# Side-chain changes in a minibinder against diphosphoinositol-polyphosphate diphosphatase

The target was a diphosphoinositol-polyphosphate diphosphatase from Pseudomonadota: MKAQMPERNPDWAEPIYQPQNLYRIHDKLFRSSQPIEENVRMLQELGIKTVLSLRAFHSNEALLKNSGIQLIQVKIYTWNIKDKQVVAALRALKAAESHGPVLLHCQHGADRTGLISAMYRILYQNWSREQALEELRKGGYGHHSMWKNIPKYLRTVDIEKIRALVEQP

The starting design was a helical minibinder of 67 residues: MSIFERLLNLGLGTEEKEELIKKLKELQKEYTNKEIRSFMDDIIESAMDLKTKKERVKMFKKVHKLK

The predicted pose of the binder on its target:
């Protein structure tokens, strides 16, 4: 008889540090909630070279001062998901990834972070929309189901349009 | 700070505040207070970034349509 269900899907981002909702998507990409000062040493030890924030009204400048970690902001309003900001976040991730590991985050690490992580899976790891949606909802990151516009975006977005925009020089 | 105190700080008119409170009461029937607080965190973050009352009203109208 097979072992009982269900172990977490091994393709989903790997848990690293629960208090900050910190997970590893792959060796150069991490996702989390908003980092705090107590996290900075851990981020340095993980080799994080860039923090990409999706938050609209927030700055990591004070937090990352003198840490050697670069900061990038691509503002996303959770209630207003648009292709332009999704493309900007994905382009920023790929550019930053070439310089070392990147941390992607928003406030809770679940909704805006989940959206961009899902798009990353689809575009760069060739996941289906269904696989990416399953990770968003079931991966343990805490996606808030009241943000119904996020799954709707993932089901309806023109993936080839996004790919073309991300790949522009 | 309570959900209602955070609402008062958004700079919305009385009518918009009343509509948002009504929406929050509807959501409280379906979602936990923790989920509602996380929702409000993102709304307040957006409101702090938006420069005009017109933009914040537009945000409120989109948020009201979320199901």
């Amino acid at each position: 008889m097979k072992a009982q269900m269900p172990e977490r899907n091994p393709d989903w981002a790997e848990p690293i540090y629960q208090p900050q909702n910190l997970y590893r998507i792959h060796d150069k990409l991490f996702r989390s909630s908003q980092p705090i000062e107590e996290n900075v040493r851990m981020l340095q030890e993980l080799g994080i070279k860039t923090v990409l924030s999706l938050r609209a009204f927030h700055s990591n400048e004070a937090l990352l001062k003198n840490s050697g970690i670069q900061l990038i902001q691509v503002k996303i309003y959770t209630w207003n998901i648009k292709d332009k900001q999704v493309v900007a976040a994905l382009r920023a991730l790929k550019a930053a990834e070439s310089h070392g590991p990147v941390l992607l985050h928003c406030q809770h690490g679940a909704d805006r972070t989940g959206l961009i992580s899902a798009m990353y899976r689809i575009l760069y790891q060739n996941w289906s929309r269904e696989q990416a949606l399953e990770e968003l909802r079931k991966g343990g990151y805490g996606h808030h189901s009241m943000w119904k516009n996020i799954p709707k975006y993932l089901r309806t977005v023109d993936i080839e349009k996004i790919r073309a925009l991300v790949e522009q020089p | 700070m309570s959900i209602f105190e955070r609402l008062l700080n958004l700079g919305l008119g009385t009518e918009e505040k009343e509509e948002l409170i009504k929406k929050l009461k509807e959501l409280q029937k379906e979602y936990t207070n923790k989920e509602i607080r996380s929702f409000m965190d993102d709304i307040i973050e957006s409101a702090m970034d938006l420069k005009t009352k017109k933009e914040r009203v537009k945000m409120f109208k989109k948020v009201h349509k979320l199901k």

The site consisted mostly of target loops. It offered basic side chains (R55, K75, R112), histidines (H108, H144) and aromatic or nonpolar surfaces (F57, Y77, W79, M146, W147). The binder met them mainly with its third and fourth helices.

All structures, and all gains or losses in binding, were estimated by computation rather than measured. Each trial altered the current lead, meaning the best design up to that point, and was judged against it. Changed residues always belonged to the binder, and the partners they touched to the target.

## Trial 1: S38E and V63L

In helix 3, S38 lay against target H108 and H144 and hydrogen-bonded to the latter. In helix 4, V63 touched W79. Changing them to glutamate and leucine was predicted to be beneficial, and the variant became the current lead.

E38 kept the serine's contacts, while L63 reached target W147, as did binder I43. Better coverage of that tryptophan may explain the gain, although neither change was tested alone.

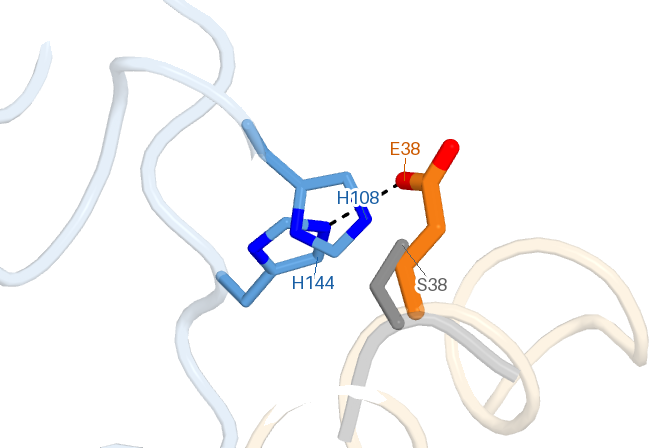
S38E beside target H108 and H144, with the old side chain gray, the new one orange and target residues blue. The close-ups each come from a single predicted structure, whose polar contacts are dashed; some don't hold up in repeat predictions, and the text doesn't count them.

## Trial 2: E45Y, M48V and D49Q

All three changes fell in helix 3. E45 formed salt bridges with target R55 and R112, M48 rested on F57, and D49 paired with K75. The variant ranked far worse and was discarded.

It could not be placed reliably on the target. Removing two carboxylates opposite basic residues was a plausible cause, though the shorter, branched valine may have contributed.

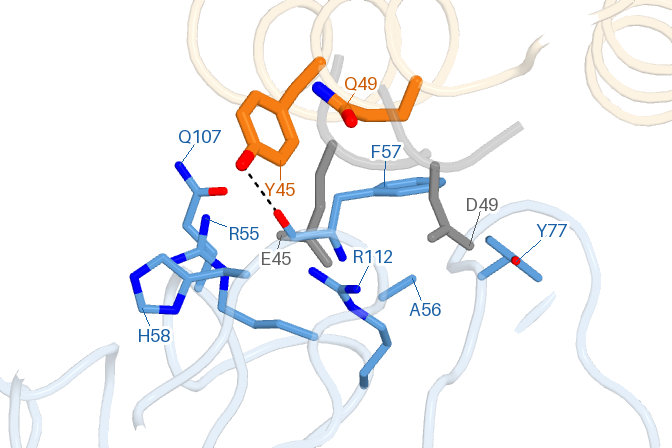
E45Y and D49Q among target R55, F57, Y77 and R112.

## Trial 3: L27V and E38R

Valine replaced L27, which touched target M146 from helix 2, and arginine replaced E38 beside H108 and H144. Predicted binding was much weaker, so the current lead stood.

No dependable complex emerged. Arginine may have been unwelcome near an already basic site, or the smaller valine may have loosened the packing around M146.

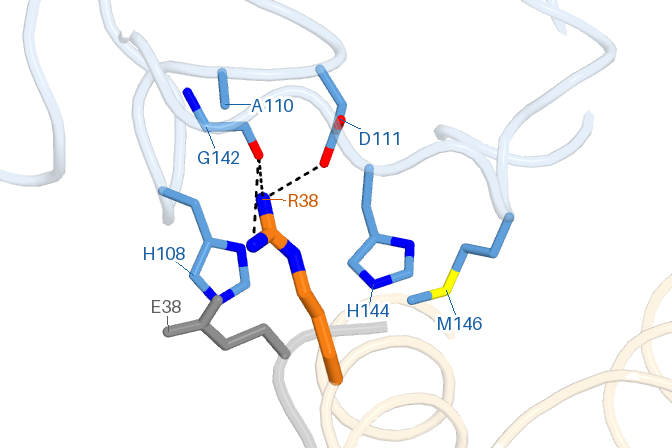
E38R near target H108, D111, H144 and M146.

## Trial 4: E35K, E38F and E45D

Along helix 3, E35 grazed target H144 and M146, while E38 contacted H108 and H144. E45 lay against R55, A56 and F57 and paired with R55 and R112. The triple change outperformed the current lead in silico and was carried forward.

K35 stayed peripheral. F38 gave up the hydrogen bond to H144 but still lay against the histidines, whose rings can suit an aromatic neighbor. D45 retained the salt bridges and a hydrogen bond to the A56 backbone, but lost the glutamate's packing. Elsewhere, binder L66 gained a backbone hydrogen bond with target K148, while some packing on M146, W147 and W79 disappeared. These mixed effects did not identify the source of the gain.

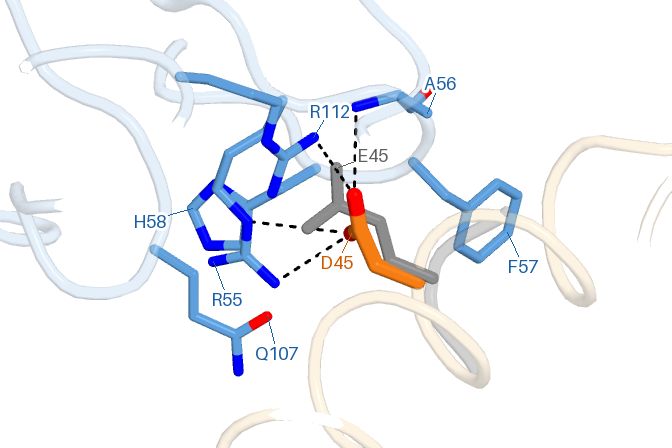
E45D beside target R55, A56, F57 and R112.

## Trial 5: I36A, D49N and L63F

I36, which brushed target M146, became alanine. D49, the partner of K75 and Y77, became asparagine, and L63, against W79 and W147, became phenylalanine. The combination was predicted to be strongly deleterious and was dropped.

Its binding geometry was uncertain. Loss of the charge facing K75, crowding at the tryptophans and poorer packing within the binder were all possible causes.

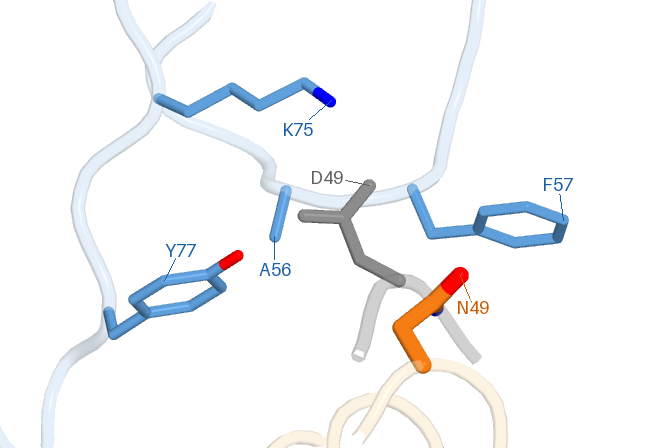
D49N laid onto the earlier design's pose, with target A56, F57, K75 and Y77.

## Trial 6: D42Y and D45I

Tyrosine and isoleucine replaced two helix 3 aspartates. D42 hydrogen-bonded to target T78 and paired with R112, while D45 paired with R55 and R112. This variant underperformed badly in silico and was set aside.

No trustworthy arrangement was found. The changes removed the acidic partners of R112, probably leaving bulky, uncharged groups where the target favored negative charge.

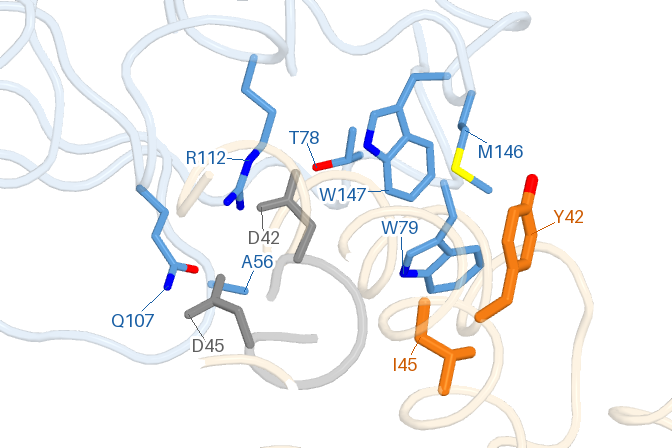
D42Y and D45I overlaid on the earlier design's pose, near target A56, T78, R112 and W147.

## Trial 7: K35T, F39E and L63A

K35 only skimmed target H144 and M146, whereas F39 in helix 3 covered M146 and W147, and L63 met W79 and W147. With threonine, glutamate and alanine in their places, the design ranked far below the current lead.

T35 remained marginal, E39 touched H144 and M146 but not W147, and A63 made no lasting contact. Binder D42 also lost its hydrogen bond to target T78. Stripping nonpolar cover from the tryptophans was the likely cost, even though binder I43 now reached W147.

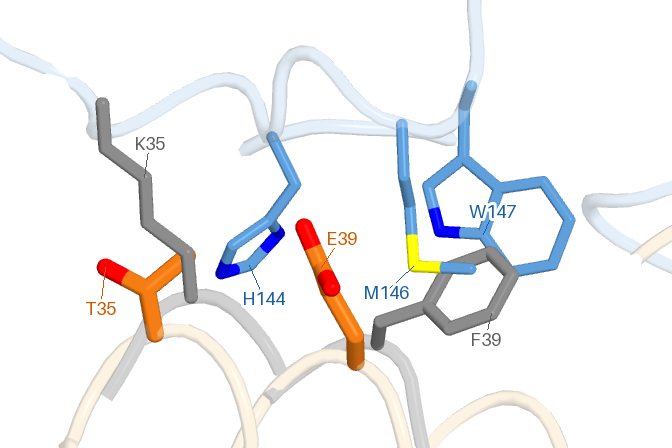
F39E and K35T beside target H144, M146 and W147.

## Trial 8: L66Q

Near the end of helix 4, L66 rested against target W147 and N149 and made a backbone hydrogen bond with K148. Glutamine here gave weaker predicted binding, and leucine was retained.

Q66 made only glancing contact with W79 and N149. Binder L50 and K62 also lost packing against target W79 and N80, respectively. This single change suggested that the edge of the tryptophan patch preferred a nonpolar side chain to an amide.

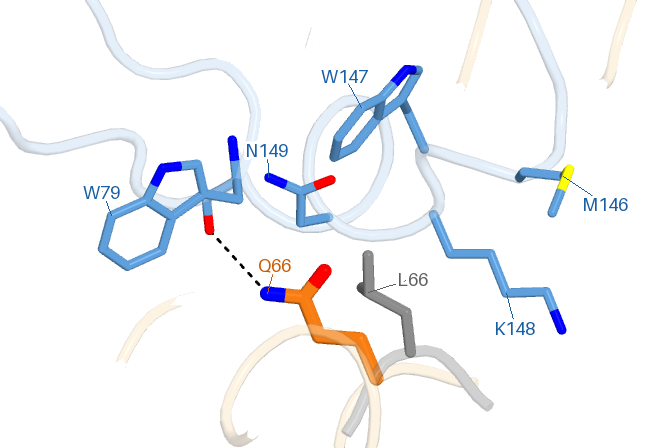
L66Q near target W79, W147, K148 and N149.

## Trial 9: F4W and M59Y

Larger aromatic residues replaced F4, which touched target M146 from helix 1, and M59, which touched W79 from helix 4. The pair ranked far worse and was not kept.

The prediction settled on no reliable complex. Either ring may have been too bulky, and tyrosine lacks the flexibility that lets methionine mold itself to a neighbor.

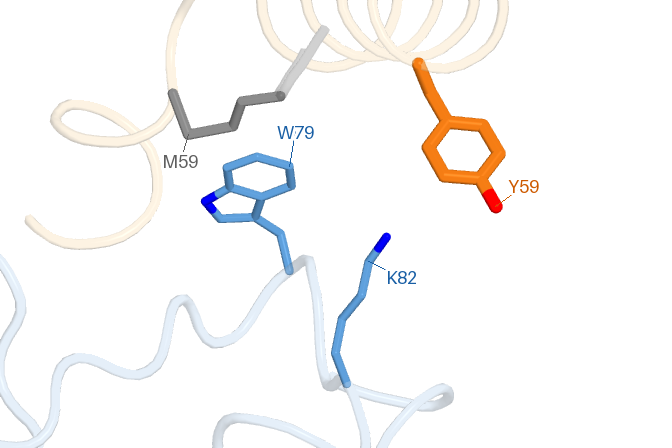
M59Y placed on the earlier design's pose, beside target W79 and K82.

## Trial 10: I3V, F4Y and L63Y

In helix 1, I3 brushed target M146 and F4 lay against it, while L63 in helix 4 contacted W79 and W147. Shortening the first and turning the others into tyrosines made predicted binding much weaker. The current lead stayed.

Y4 and Y63 kept their predecessors' partners, but V3 had none. Binder D42, L50 and K62 lost packing on target T78, W79 and N80, respectively. Accommodating the tyrosines may have disturbed the fit along that target loop.

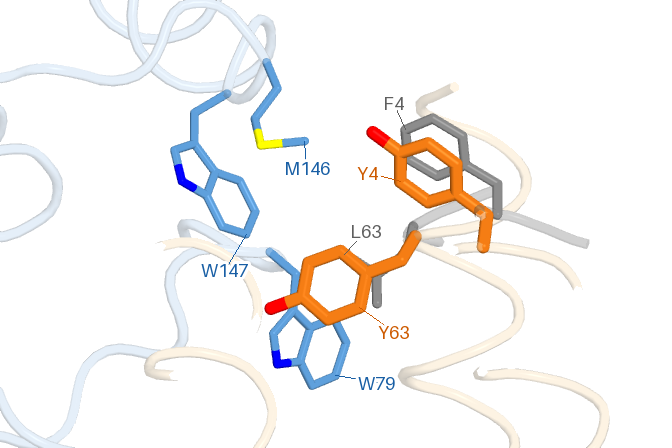
L63Y and F4Y with target W79, M146 and W147.

## Trial 11: D45N

D45 formed salt bridges with target R55 and R112 and hydrogen-bonded to the A56 backbone. Its replacement by asparagine, similar in size but uncharged, was predicted to be strongly deleterious and was rejected.

N45 lost those interactions, instead touching F57 and hydrogen-bonding to Q107. Because shape had hardly changed, the result pointed to negative charge as the important property at position 45.

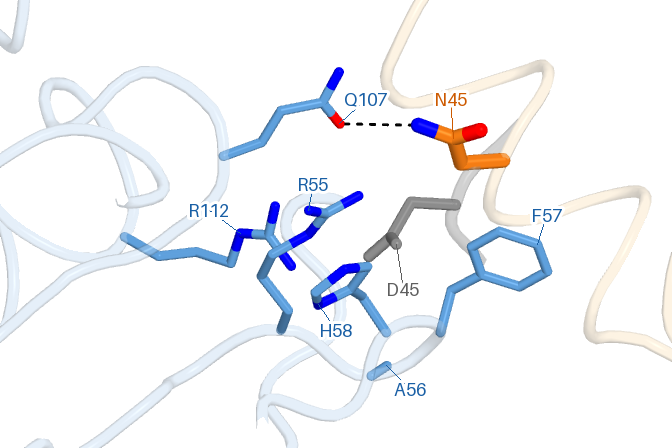
D45N among target R55, A56, F57, Q107 and R112.

## Trial 12: D41A, D42Q and L66Y

D41 in helix 3 touched target Q107 and hydrogen-bonded to H108. D42 engaged T78 and R112 but sat near the like-charged D111, and L66 covered W147 and N149. Substituting alanine, glutamine and tyrosine produced a design that greatly underperformed the current lead in silico.

Its placement was unresolved. Any relief of repulsion from D111 was apparently outweighed by lost polar interactions, added bulk at position 66, or both.

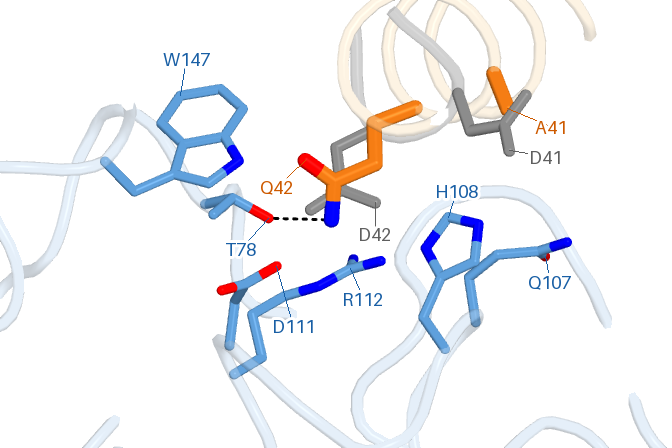
D42Q and D41A near target T78, H108, D111 and R112.

## Trial 13: D45E

This change lengthened D45 by one methylene group while preserving the charge that faced target R55 and R112. The variant ranked better and became the current lead.

E45 kept the salt bridges and the hydrogen bond to the A56 backbone, and regained packing against R55, A56 and F57. Its extra reach probably allowed charge pairing and close surface contact together. The reversal also implied that the gain in trial 4 had come from E35K, E38F or both.

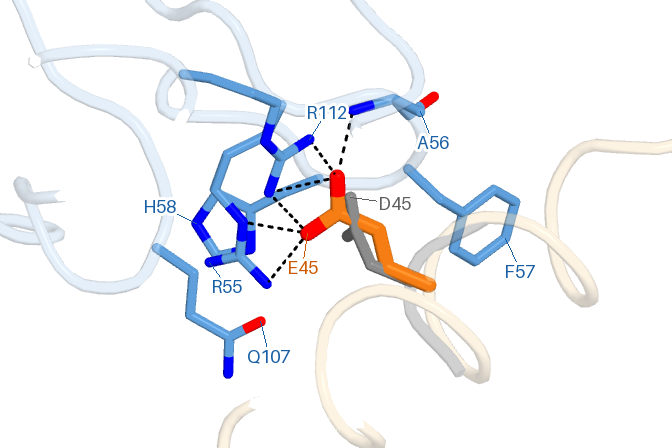
D45E beside target R55, A56, F57 and R112.

## Trial 14: F4V, S46R and L66E

F4 touched target M146, and L66 lay on W147 and N149. S46, in helix 3, sat against Y77 and hydrogen-bonded to W79. With valine at 4, arginine at 46 and glutamate at 66, predicted binding was far weaker, and none was adopted.

No credible complex was obtained. Arginine may not have fitted the serine's space, while the other changes reduced the nonpolar surface available to M146 and W147.

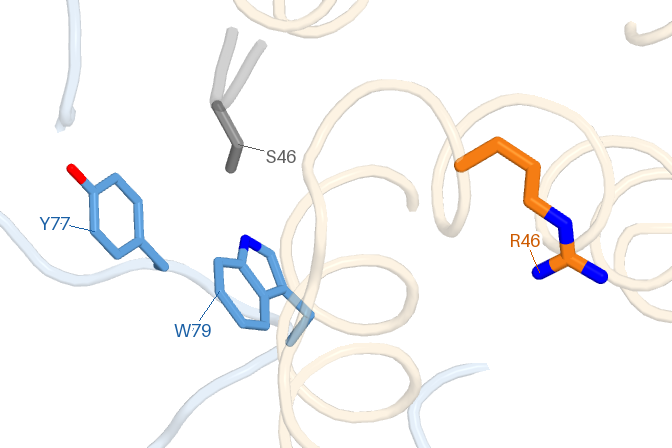
S46R superimposed on the earlier design's pose, with target Y77 and W79.

## Trial 15: I36L

I36 in helix 3, only lightly in contact with target M146, was changed to its isomer leucine. The design ranked far worse, so isoleucine remained.

L36 had no persistent target contact, a difference too small to explain the result. An effect on the binder's internal packing was one possibility.

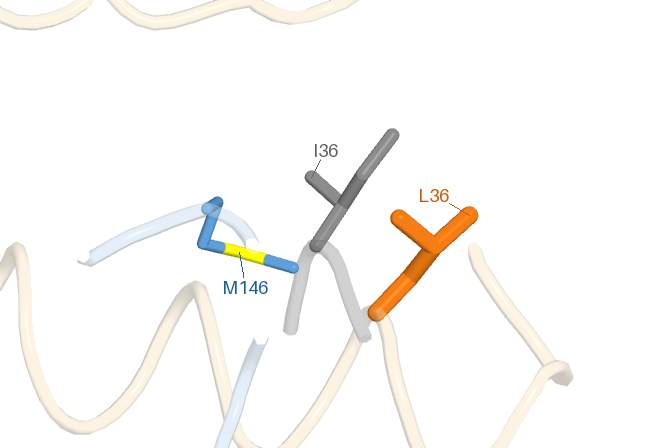
I36L near target M146.

## Trial 16: I36L, F39S and K67V

Here I36L was combined with serine at F39, which covered target M146 and W147, and valine at the terminal K67, which grazed K148. The set was predicted to be highly deleterious and was discarded.

The binder had no well-defined position on the target. I36L alone had been costly, so the result could not be assigned to F39S, although losing the ring plausibly added to the damage.

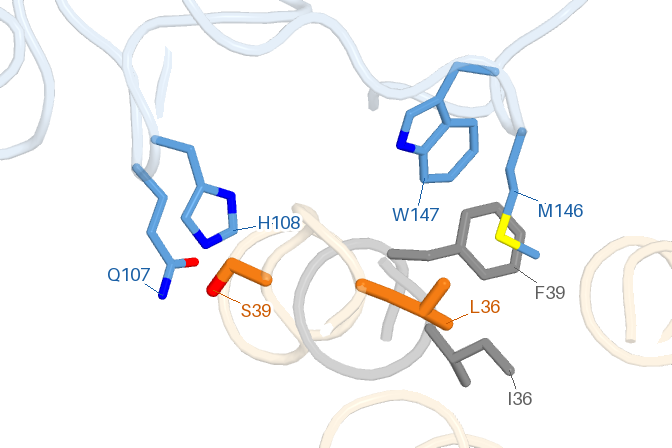
F39S and I36L laid onto the earlier design's pose, near target H108, M146 and W147.

## Trial 17: F4M, L50R and E55D

F4 contacted target M146, and L50, in the loop after helix 3, lay against Y77 and W79. Binder E55, in helix 4, had no regular target partner. Changing them to methionine, arginine and aspartate left the design ranked far below the current lead.

New contacts could not be assigned with confidence. A charge in place of the leucine beside the aromatic rings was a reasonable suspect, but it was never tested alone.

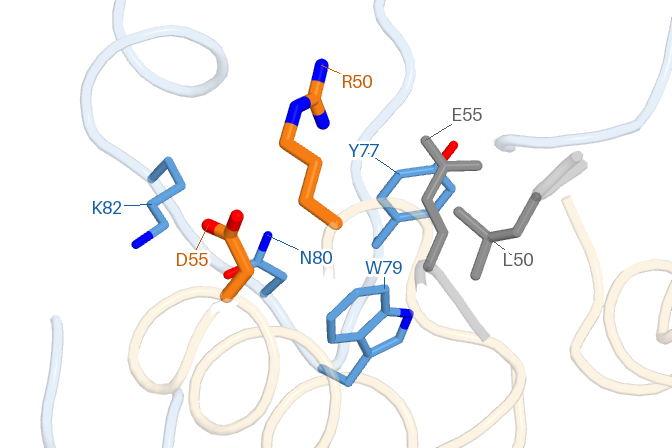
L50R and E55D overlaid on the earlier design's pose, with target Y77, W79, N80 and K82.

## Trial 18: F38W, D49E and L66M

Each change preserved chemical class. F38 lay against target H108 and H144, and L66 against W147 and N149. D49 touched A56, F57 and Y77, paired with K75 and hydrogen-bonded to Y77. The variant underperformed in silico and was not carried forward.

W38 added contact with G142, and M66 added W79 but lost the backbone hydrogen bond with K148. E49 kept the salt bridge while losing the A56 contact and the hydrogen bond to Y77. The added packing apparently did not make up for these losses.

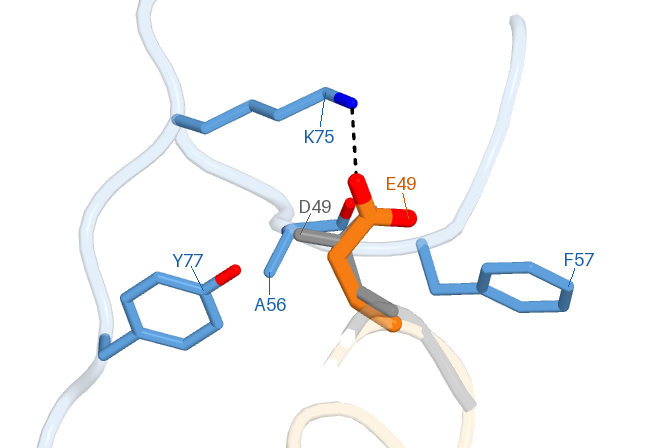
D49E among target A56, F57, K75 and Y77.

## Trial 19: D49S

Serine replaced D49, which paired with target K75 amid A56, F57 and Y77. Predicted binding became much weaker, and aspartate was kept.

S49 still touched F57 and hydrogen-bonded to Y77, but the salt bridge and the packing on A56 and Y77 were gone. Binder D41 also lost contact with target Q107. Hydrogen bonding thus seemed insufficient here without the charge and fit of aspartate.

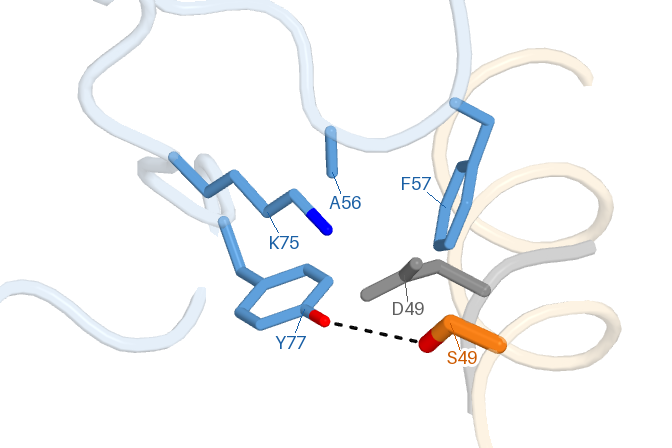
D49S beside target A56, F57, K75 and Y77.

## The final design and what the target favored

The best design came from trial 13. It carried E35K, S38F and V63L relative to the starting design and ranked far better than it, with a confidently predicted interface.

Its sequence was: MSIFERLLNLGLGTEEKEELIKKLKELQKEYTNKKIRFFMDDIIESAMDLKTKKERVKMFKKLHKLK

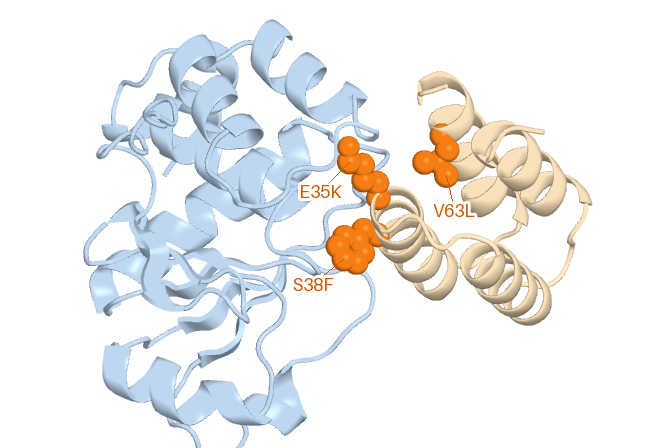
The whole final complex, with the target pale blue, the binder pale orange and side chains that differ from the start as orange spheres.

The predictions favored an acidic face on helix 3. The clearest evidence was at binder position 45, facing target R55 and R112, where glutamate ranked above aspartate and aspartate far above asparagine. At position 49, facing K75, aspartate ranked far above serine. Binder D41, D42 and the small S46 supplied further polar contacts, though they were changed only in combinations.

Around these, the predictions favored closely fitting nonpolar side chains: F38 against the target histidines, F4 and F39 at M146, and L50, M59, L63 and L66 over the patch formed by target W79 and W147. Of these, only L66 was tested alone. The predictions disfavored designs that neutralized the acids, put polar or charged groups on that patch, or introduced larger rings beside it. They also favored keeping binder I36, where even an isomer was costly despite minimal contact with the target.